Biochemist: The target is the divalent-cation tolerance protein CutA from Alphaproteobacteria: MRKKDNSYILVYVTTDSEIEAIKLTKLVLNNKLAACSNIINGSKSFYWWNNEINESKECIIFFKTNLKNEEKLIEKVIKNHSYDNPCVISIPILKGNETFLSWIDKETKLN

The starting nanobody, numbered sequentially along its chain, is: EVQLVESGGGVVQPGGSLRLSCVASRIEVSKRAMAWYRQTPGNQRDWLATIKSDGILLYADSVKGRFTVSRDNAKNTVYLQMNSLRPEDTALYYCRDTRGGYWGQGTLVTVSS

Predicted structure:
Amino acid sequence: MRKKDNSYILVYVTTDSEIEAIKLTKLVLNNKLAACSNIINGSKSFYWWNNEINESKECIIFFKTNLKNEEKLIEKVIKNHSYDNPCVISIPILKGNETFLSWIDKETKLN
Amino acid sequence: EVQLVESGGGVVQPGGSLRLSCVASRIEVSKRAMAWYRQTPGNQRDWLATIKSDGILLYADSVKGRFTVSRDNAKNTVYLQMNSLRPEDTALYYCRDTRGGYWGQGTLVTVSS
Repeated sequence: MRKKDNSYILVYVTTDSEIEAIKLTKLVLNNKLAACSNIINGSKSFYWWNNEINESKECIIFFKTNLKNEEKLIEKVIKNHSYDNPCVISIPILKGNETFLSWIDKETKLN
Repeated sequence: EVQLVESGGGVVQPGGSLRLSCVASRIEVSKRAMAWYRQTPGNQRDWLATIKSDGILLYADSVKGRFTVSRDNAKNTVYLQMNSLRPEDTALYYCRDTRGGYWGQGTLVTVSS
């Protein structure tokens, strides 16, 4: 049973703008911290800020990577994120097709 | 309620410089991530630069090396120094607390001969 050491994750990030989302995507992929990303523009976000519920438009990024890269990915994104306290959270992938999951490992290898 | 008032826009020639100001009330700019954006008609607002509460500076590639964000805590003001201006920098410029939901009226920058 080969399950736990091959764990794969999504890392969910929200950004203030698509320009920032693209910048973070390129940074993460160029450092081989994730295999790919999806950017979803136009998220309507609600949150408490300054004792009020604020509404804003955000972009959502989903990075696809393995668990080995989790800490470095989170750290790299936080350091380069325009928010003081950004949302950078991981979501475990319970299962996926083996060829895609193997591709994630291939594309996140540093040689 | 939080208010942000942008000023310092105007008409400049290509290659020129301008300094934009953003005066904040009811928040301390030193304790917030503050950012500059611009918007052309029919387009969404584009992020340009951020000064984080810890002083870290971030720039969009399109303005890196030409624009500098800074703040003056005593005046509760954030600045955008714009150098080497190009016609494509023509836009309405906004500042904002990056987590705030309010946008001001902005200040217009026109770069033309």

Structural biologist: Every structure and outcome here is a computed view of the interface, with no laboratory measurement behind it.

Biochemist: What does A33K do in CDR1?

Structural biologist: It is predicted to be severely damaging. Ala33 hydrogen-bonds through its backbone to the target's Asp84, and with lysine there is no reliable model of the complex. A positive charge near an aspartate sounds attractive, but a backbone held this close may leave little room for a long side chain.

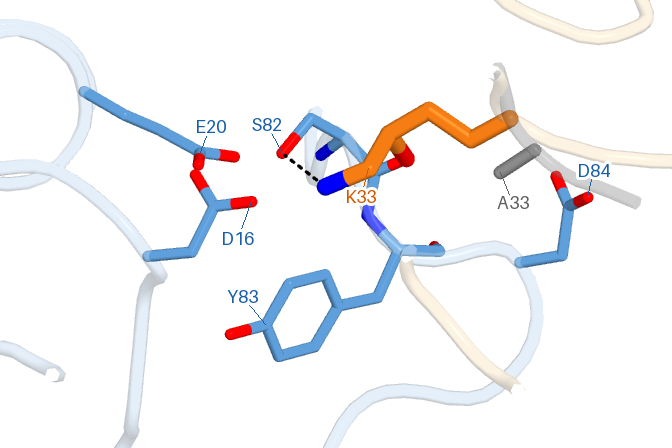
A33K near the target's Ser82, Tyr83 and Asp84, with the old side chain gray, the new one orange and target residues blue. Each close-up shows one of several predicted models, with close polar atoms joined by dashes; some don't hold up in repeat predictions, and the text doesn't count them.

Biochemist: And S53Y+L58F, both in CDR2?

Structural biologist: That design comes out far behind in the prediction, with no convincing pose. In the baseline, Ser53 hydrogen-bonds to the target's Asp84 through both backbone and side chain, while Leu58 rests against its Asn80, His81 and Ser82. Either aromatic ring could be too bulky, and the pair doesn't tell us which.

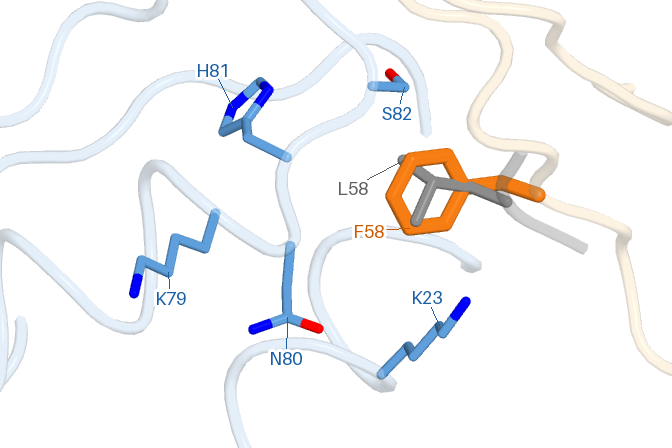
L58F beside the target's Asn80, His81 and Ser82.

Biochemist: What about S53G+Y59G?

Structural biologist: This pair is predicted to be tolerated, without displacing the baseline. Gly53 gives up the hydroxyl but keeps the backbone bond to the target's Asp84. Tyr59 only grazes the target's Lys23, whereas Gly59 makes a backbone hydrogen bond to it, and the binder's Lys52 gains one to the Ile78 backbone. Both side chains seem dispensable, though the new bonds could mask a loss.

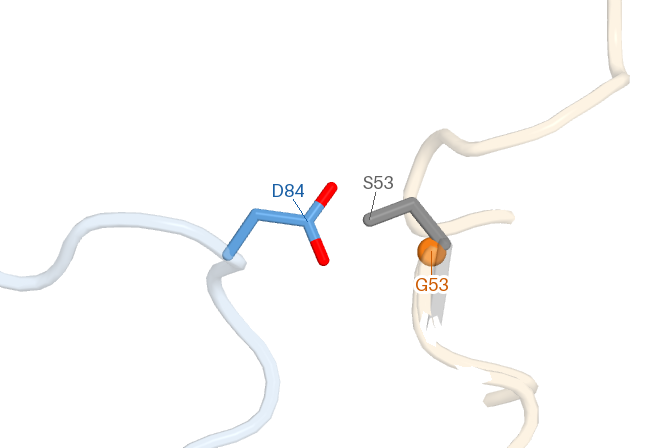
S53G next to the target's Asp84.

Biochemist: How does L58K fare?

Structural biologist: Very poorly: the swap is predicted to be highly damaging. Leucine's packing against the target's Asn80, His81 and Ser82 gives way to an uncertain placement of the whole nanobody. That patch probably suits a nonpolar side chain better than a charge that needs water or a partner.

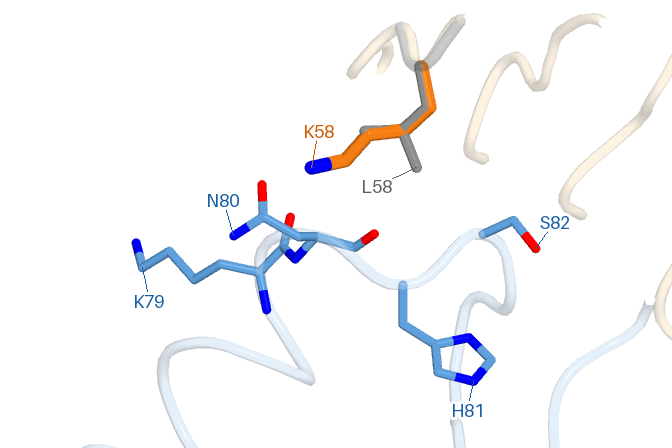
L58K laid onto the earlier design's pose, near the target's Asn80, His81 and Ser82.

Biochemist: What happens with R26Y in CDR1?

Structural biologist: It comes out level in the prediction, so the baseline stands. Arginine and tyrosine both merely brush the target's Asn50, which suggests a peripheral position. The bond from the binder's Lys52 to the Ile78 backbone appears here too, again without an overall gain.

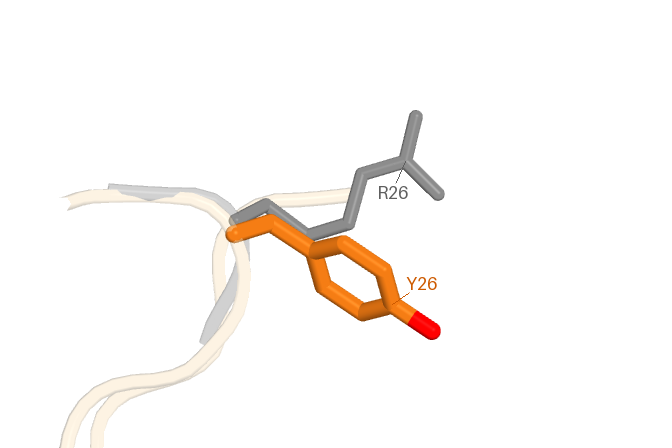
R26Y, with no target residue near enough to be drawn.

Biochemist: And R32L+I56K, across CDR1 and CDR2?

Structural biologist: These swaps are predicted to be advantageous, and both enter the baseline. Leu32 lies against the target's Trp49, as Arg32 does, and may offer the indole ring a better nonpolar partner. Neither isoleucine nor lysine at 56 holds a steady contact here, though lysine should suit an exposed site. The contacts don't single out either swap.

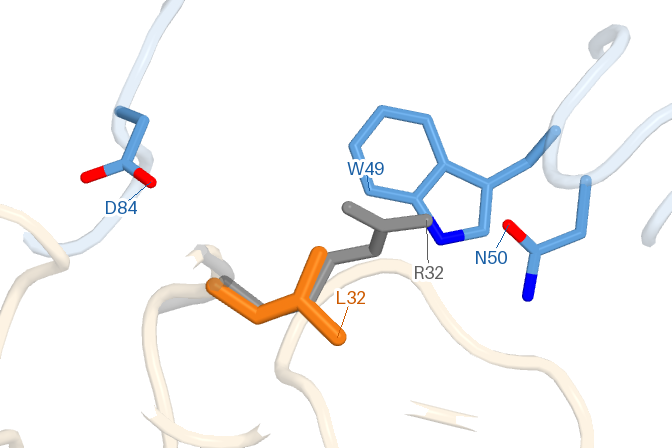
R32L near the target's Trp49, Asn50 and Asp84.

Biochemist: From there, what does L32V+Y59I do?

Structural biologist: It falls behind in the prediction. Where Leu32 packs against the target's Trp49, the shorter valine only skims Trp49 and Asp84. Ile59, like tyrosine, hardly reaches the target's Lys23. The binder's Arg99 picks up a hydrogen bond to Tyr83, but that isn't enough. Lost reach at 32 is plausible, although the swaps aren't separated.

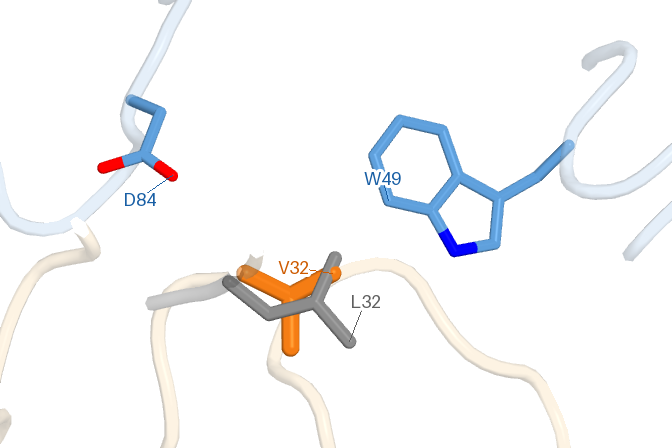
L32V beside the target's Trp49 and Asp84.

Biochemist: What about K31Y in CDR1?

Structural biologist: It is predicted to be tolerated, and we keep the baseline. Both residues make only glancing contact with the target's Asp84, so the lysine's charge seems to contribute little. The binder's framework Trp47 loses its packing on the target's Ile19, with no evident overall cost.

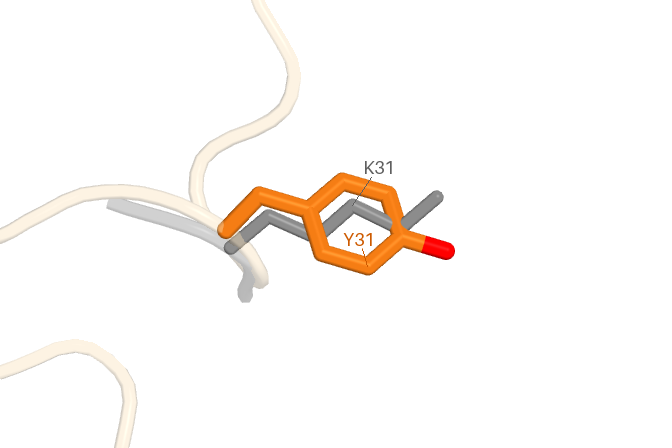
K31Y, with no target residue within drawing range.

Biochemist: And K52Y in CDR2?

Structural biologist: That design lands far behind in the prediction. Lys52 donates a hydrogen bond to the backbone of the target's His81, and with tyrosine no dependable pose emerges. A slender, flexible chain tipped with an ammonium group can reach backbone carbonyls in a way a rigid ring probably cannot.

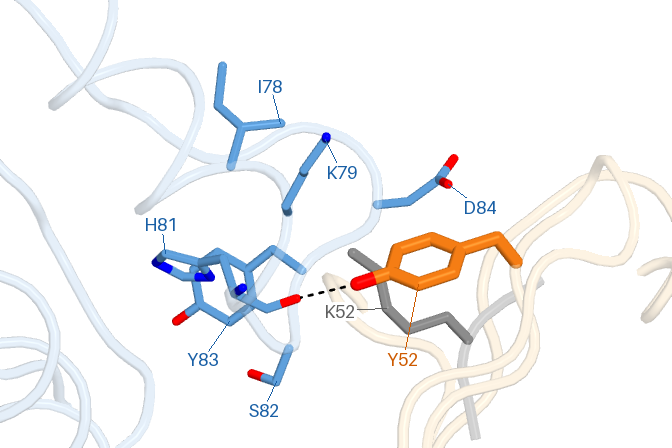
K52Y near the target's His81, Ser82 and Tyr83.

Biochemist: What does L58G give?

Structural biologist: The swap is predicted to be damaging. Glycine has no lasting target contact, so leucine's packing on Asn80, His81 and Ser82 is gone. The binder gains hydrogen bonds from the Tyr59 backbone to Lys23 and from Arg99 to Tyr83, yet they don't compensate. Filling the space at 58 appears to matter.

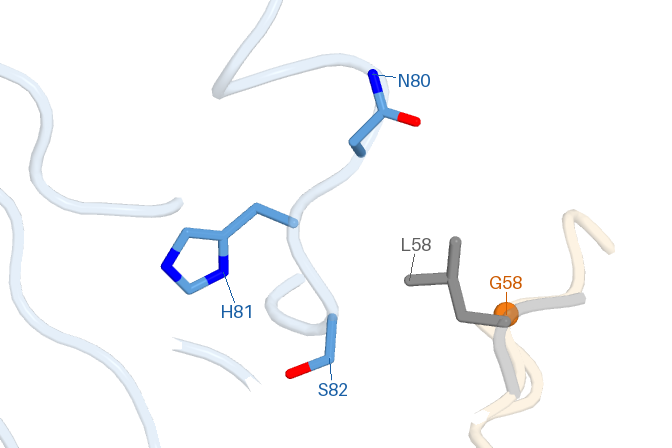
L58G beside the target's Asn80, His81 and Ser82.

Biochemist: How about T98N in CDR3?

Structural biologist: It comes out ahead in the prediction and joins the baseline. Asn98 keeps threonine's packing against the target's Tyr83 and adds a hydrogen bond to the Ser82 backbone. The amide reaches farther than threonine's hydroxyl, which may explain the gain, even though the binder's Ala33 loses its backbone bond to Asp84.

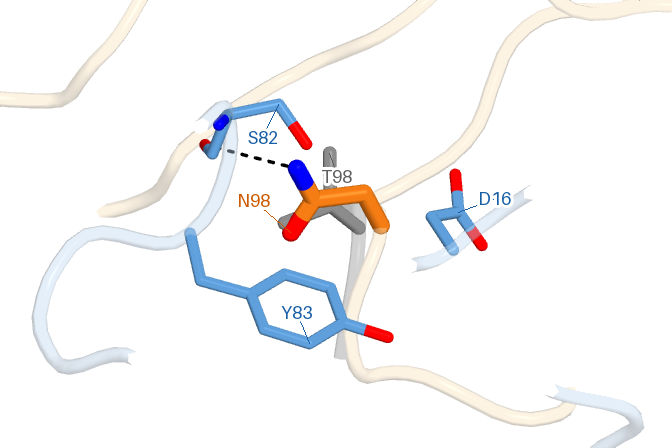
T98N near the target's Asp16, Ser82 and Tyr83.

Biochemist: And next door, D97E?

Structural biologist: It is predicted to be strongly damaging. Both acids hydrogen-bond to the target's Trp49 and pack against it, so the local contacts don't explain the drop. Elsewhere, the binder's Asn98 loses its bond to the Ser82 backbone, while Ala33 regains its bond to Asp84. The extra methylene may shift CDR3, but that is an inference.

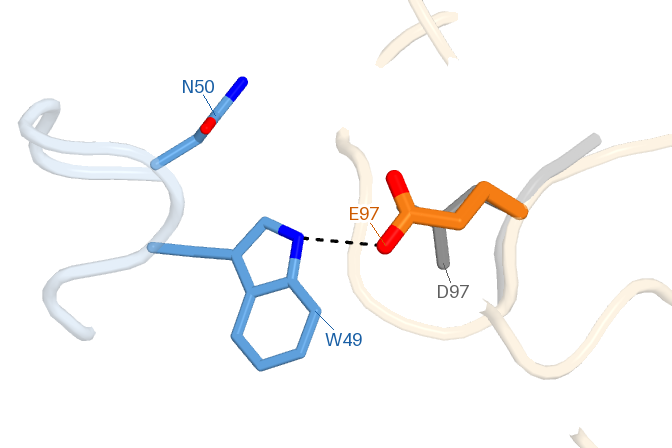
D97E beside the target's Trp49 and Asn50.

Biochemist: What happens with L58M?

Structural biologist: The prediction has it about even, leaving the baseline unchanged. Leu58 now packs only against the target's Ser82, while methionine covers Asn80 and His81 as well. A flexible nonpolar chain seems to fit, but the wider contact brings no predicted advantage.

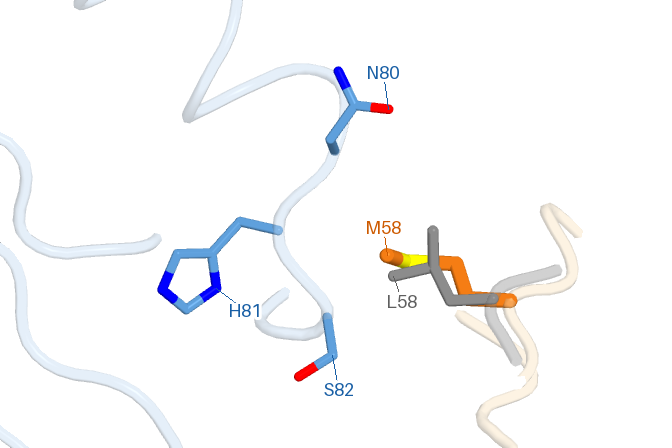
L58M near the target's Asn80, His81 and Ser82.

Biochemist: And L58I+Y59K?

Structural biologist: Together they are predicted to be advantageous, and the baseline takes both. Ile58 rests on the target's Asn80, where leucine rests on Ser82. Lys59 just brushes the target's Lys23, without Tyr59's backbone hydrogen bond to it. Isoleucine preserves the nonpolar character at 58, but these contacts offer no clear reason for the gain, and neither swap can take the credit alone.

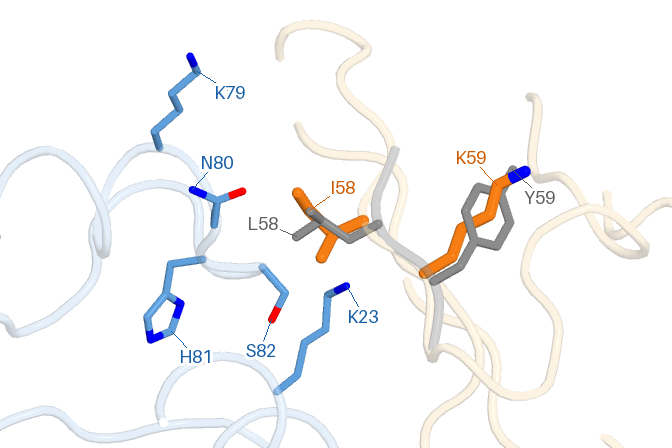
L58I+Y59K near the target's Lys23, Asn80, His81 and Ser82.

Biochemist: What does L32T+K56G do?

Structural biologist: This design comes out behind in the prediction. Leu32 by now makes only faint contact with the target's Trp49 and Asp84, as does threonine. Lys56, however, hydrogen-bonds to the target's Lys79 backbone in this baseline, and glycine loses that link. The binder's Lys52 also drops its bond to the Tyr83 backbone. A looser CDR2 could be responsible, though threonine may contribute.

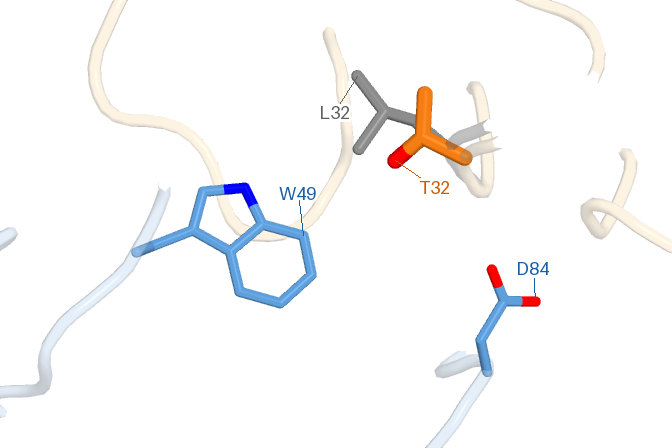
L32T beside the target's Trp49 and Asp84.

Biochemist: What about I27Y+K52L?

Structural biologist: The combination is predicted to be severely damaging, and it yields no trustworthy pose. Ile27 in CDR1 scarcely meets the target's Asn50, whereas Lys52 bonds to the His81 and Tyr83 backbones and packs against Ser82. Leucine's side chain cannot donate hydrogen bonds, making it the likelier cause, although the pair doesn't prove that.

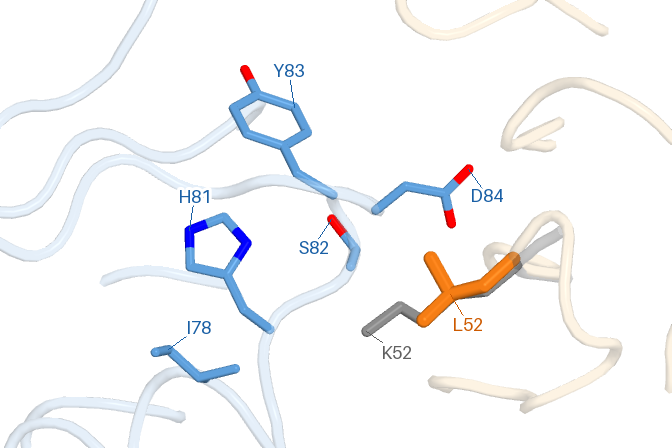
K52L laid onto the earlier design's pose, near the target's His81, Ser82 and Tyr83.

Biochemist: And A33K+R99M?

Structural biologist: It trails far behind in the prediction, with the nanobody's position unresolved. Ala33 lightly touches the target's Ser82 and Asp84. Arg99 in CDR3 packs against the target's Tyr47, Trp49 and Tyr83, bonds through its backbone to Tyr47, and forms a salt bridge with Glu58. Methionine cannot make that bridge, but A33K alone already disrupts the starting design, so we can't isolate its cost.

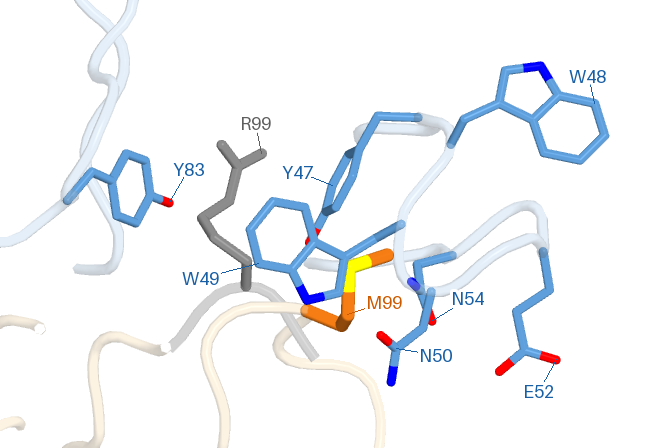
R99M laid onto the earlier design's pose, near the target's Tyr47, Trp49 and Tyr83.

Biochemist: How does K52Q fare?

Structural biologist: It is predicted to be damaging. Glutamine keeps lysine's bonds to the target's His81 and Tyr83 backbones and its packing on Ser82, and even adds a bond to the Ser82 backbone. The contact pattern doesn't account for the decline. Perhaps a charged donor suits these carbonyls better than a neutral amide, which also fits the results with tyrosine and leucine.

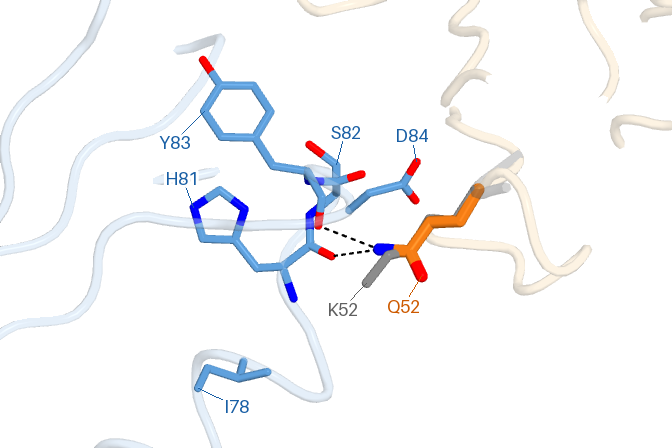
K52Q near the target's His81, Ser82 and Tyr83.

Biochemist: Which design is best overall?

Structural biologist: The one carrying R32L+I56K+L58I+Y59K+T98N, which comes out far ahead of the start in the prediction and has a confidently modelled interface. Its sequence is: EVQLVESGGGVVQPGGSLRLSCVASRIEVSKLAMAWYRQTPGNQRDWLATIKSDGKLIKADSVKGRFTVSRDNAKNTVYLQMNSLRPEDTALYYCRDNRGGYWGQGTLVTVSS

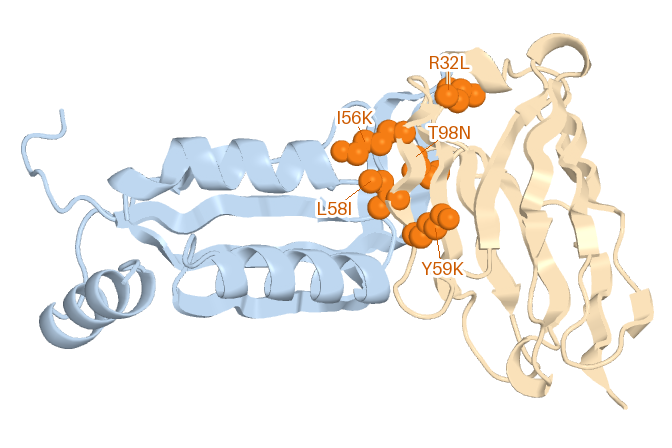
The whole final complex, with the target pale blue, the binder pale orange and side chains that differ from the start as orange spheres.

Biochemist: So what does this target want from a binder?

Structural biologist: The predictions favor hydrogen-bond donors along the target's stretch from Lys79 to Asp84. On the binder, that means lysine at 52 for the His81 and Tyr83 backbones, asparagine at 98 for the Ser82 backbone and, less certainly, lysine at 56 for the Lys79 backbone. They also favor a small residue at 53 beside Asp84, and a medium-sized nonpolar one at 58: isoleucine, leucine or methionine.

At the target's aromatic patch, the favored design keeps Asp97 against Trp49, and Arg99 against Tyr47, Trp49 and Tyr83 with its salt bridge to Glu58. Leucine is preferred at 32, though the evidence comes only from paired swaps. Other modelled contacts go untested: the binder's Tyr37 and Arg96 meet the target's Asp16, its Asp46 and Trp47 cover Ile19, and its Asp61 pairs with Lys23.

Binder positions 26 and 31 look permissive. The predictions argue against lysine at 33, lysine or glycine at 58, aromatics at 53 and 58 together, replacing Lys52, and lengthening Asp97 to glutamate.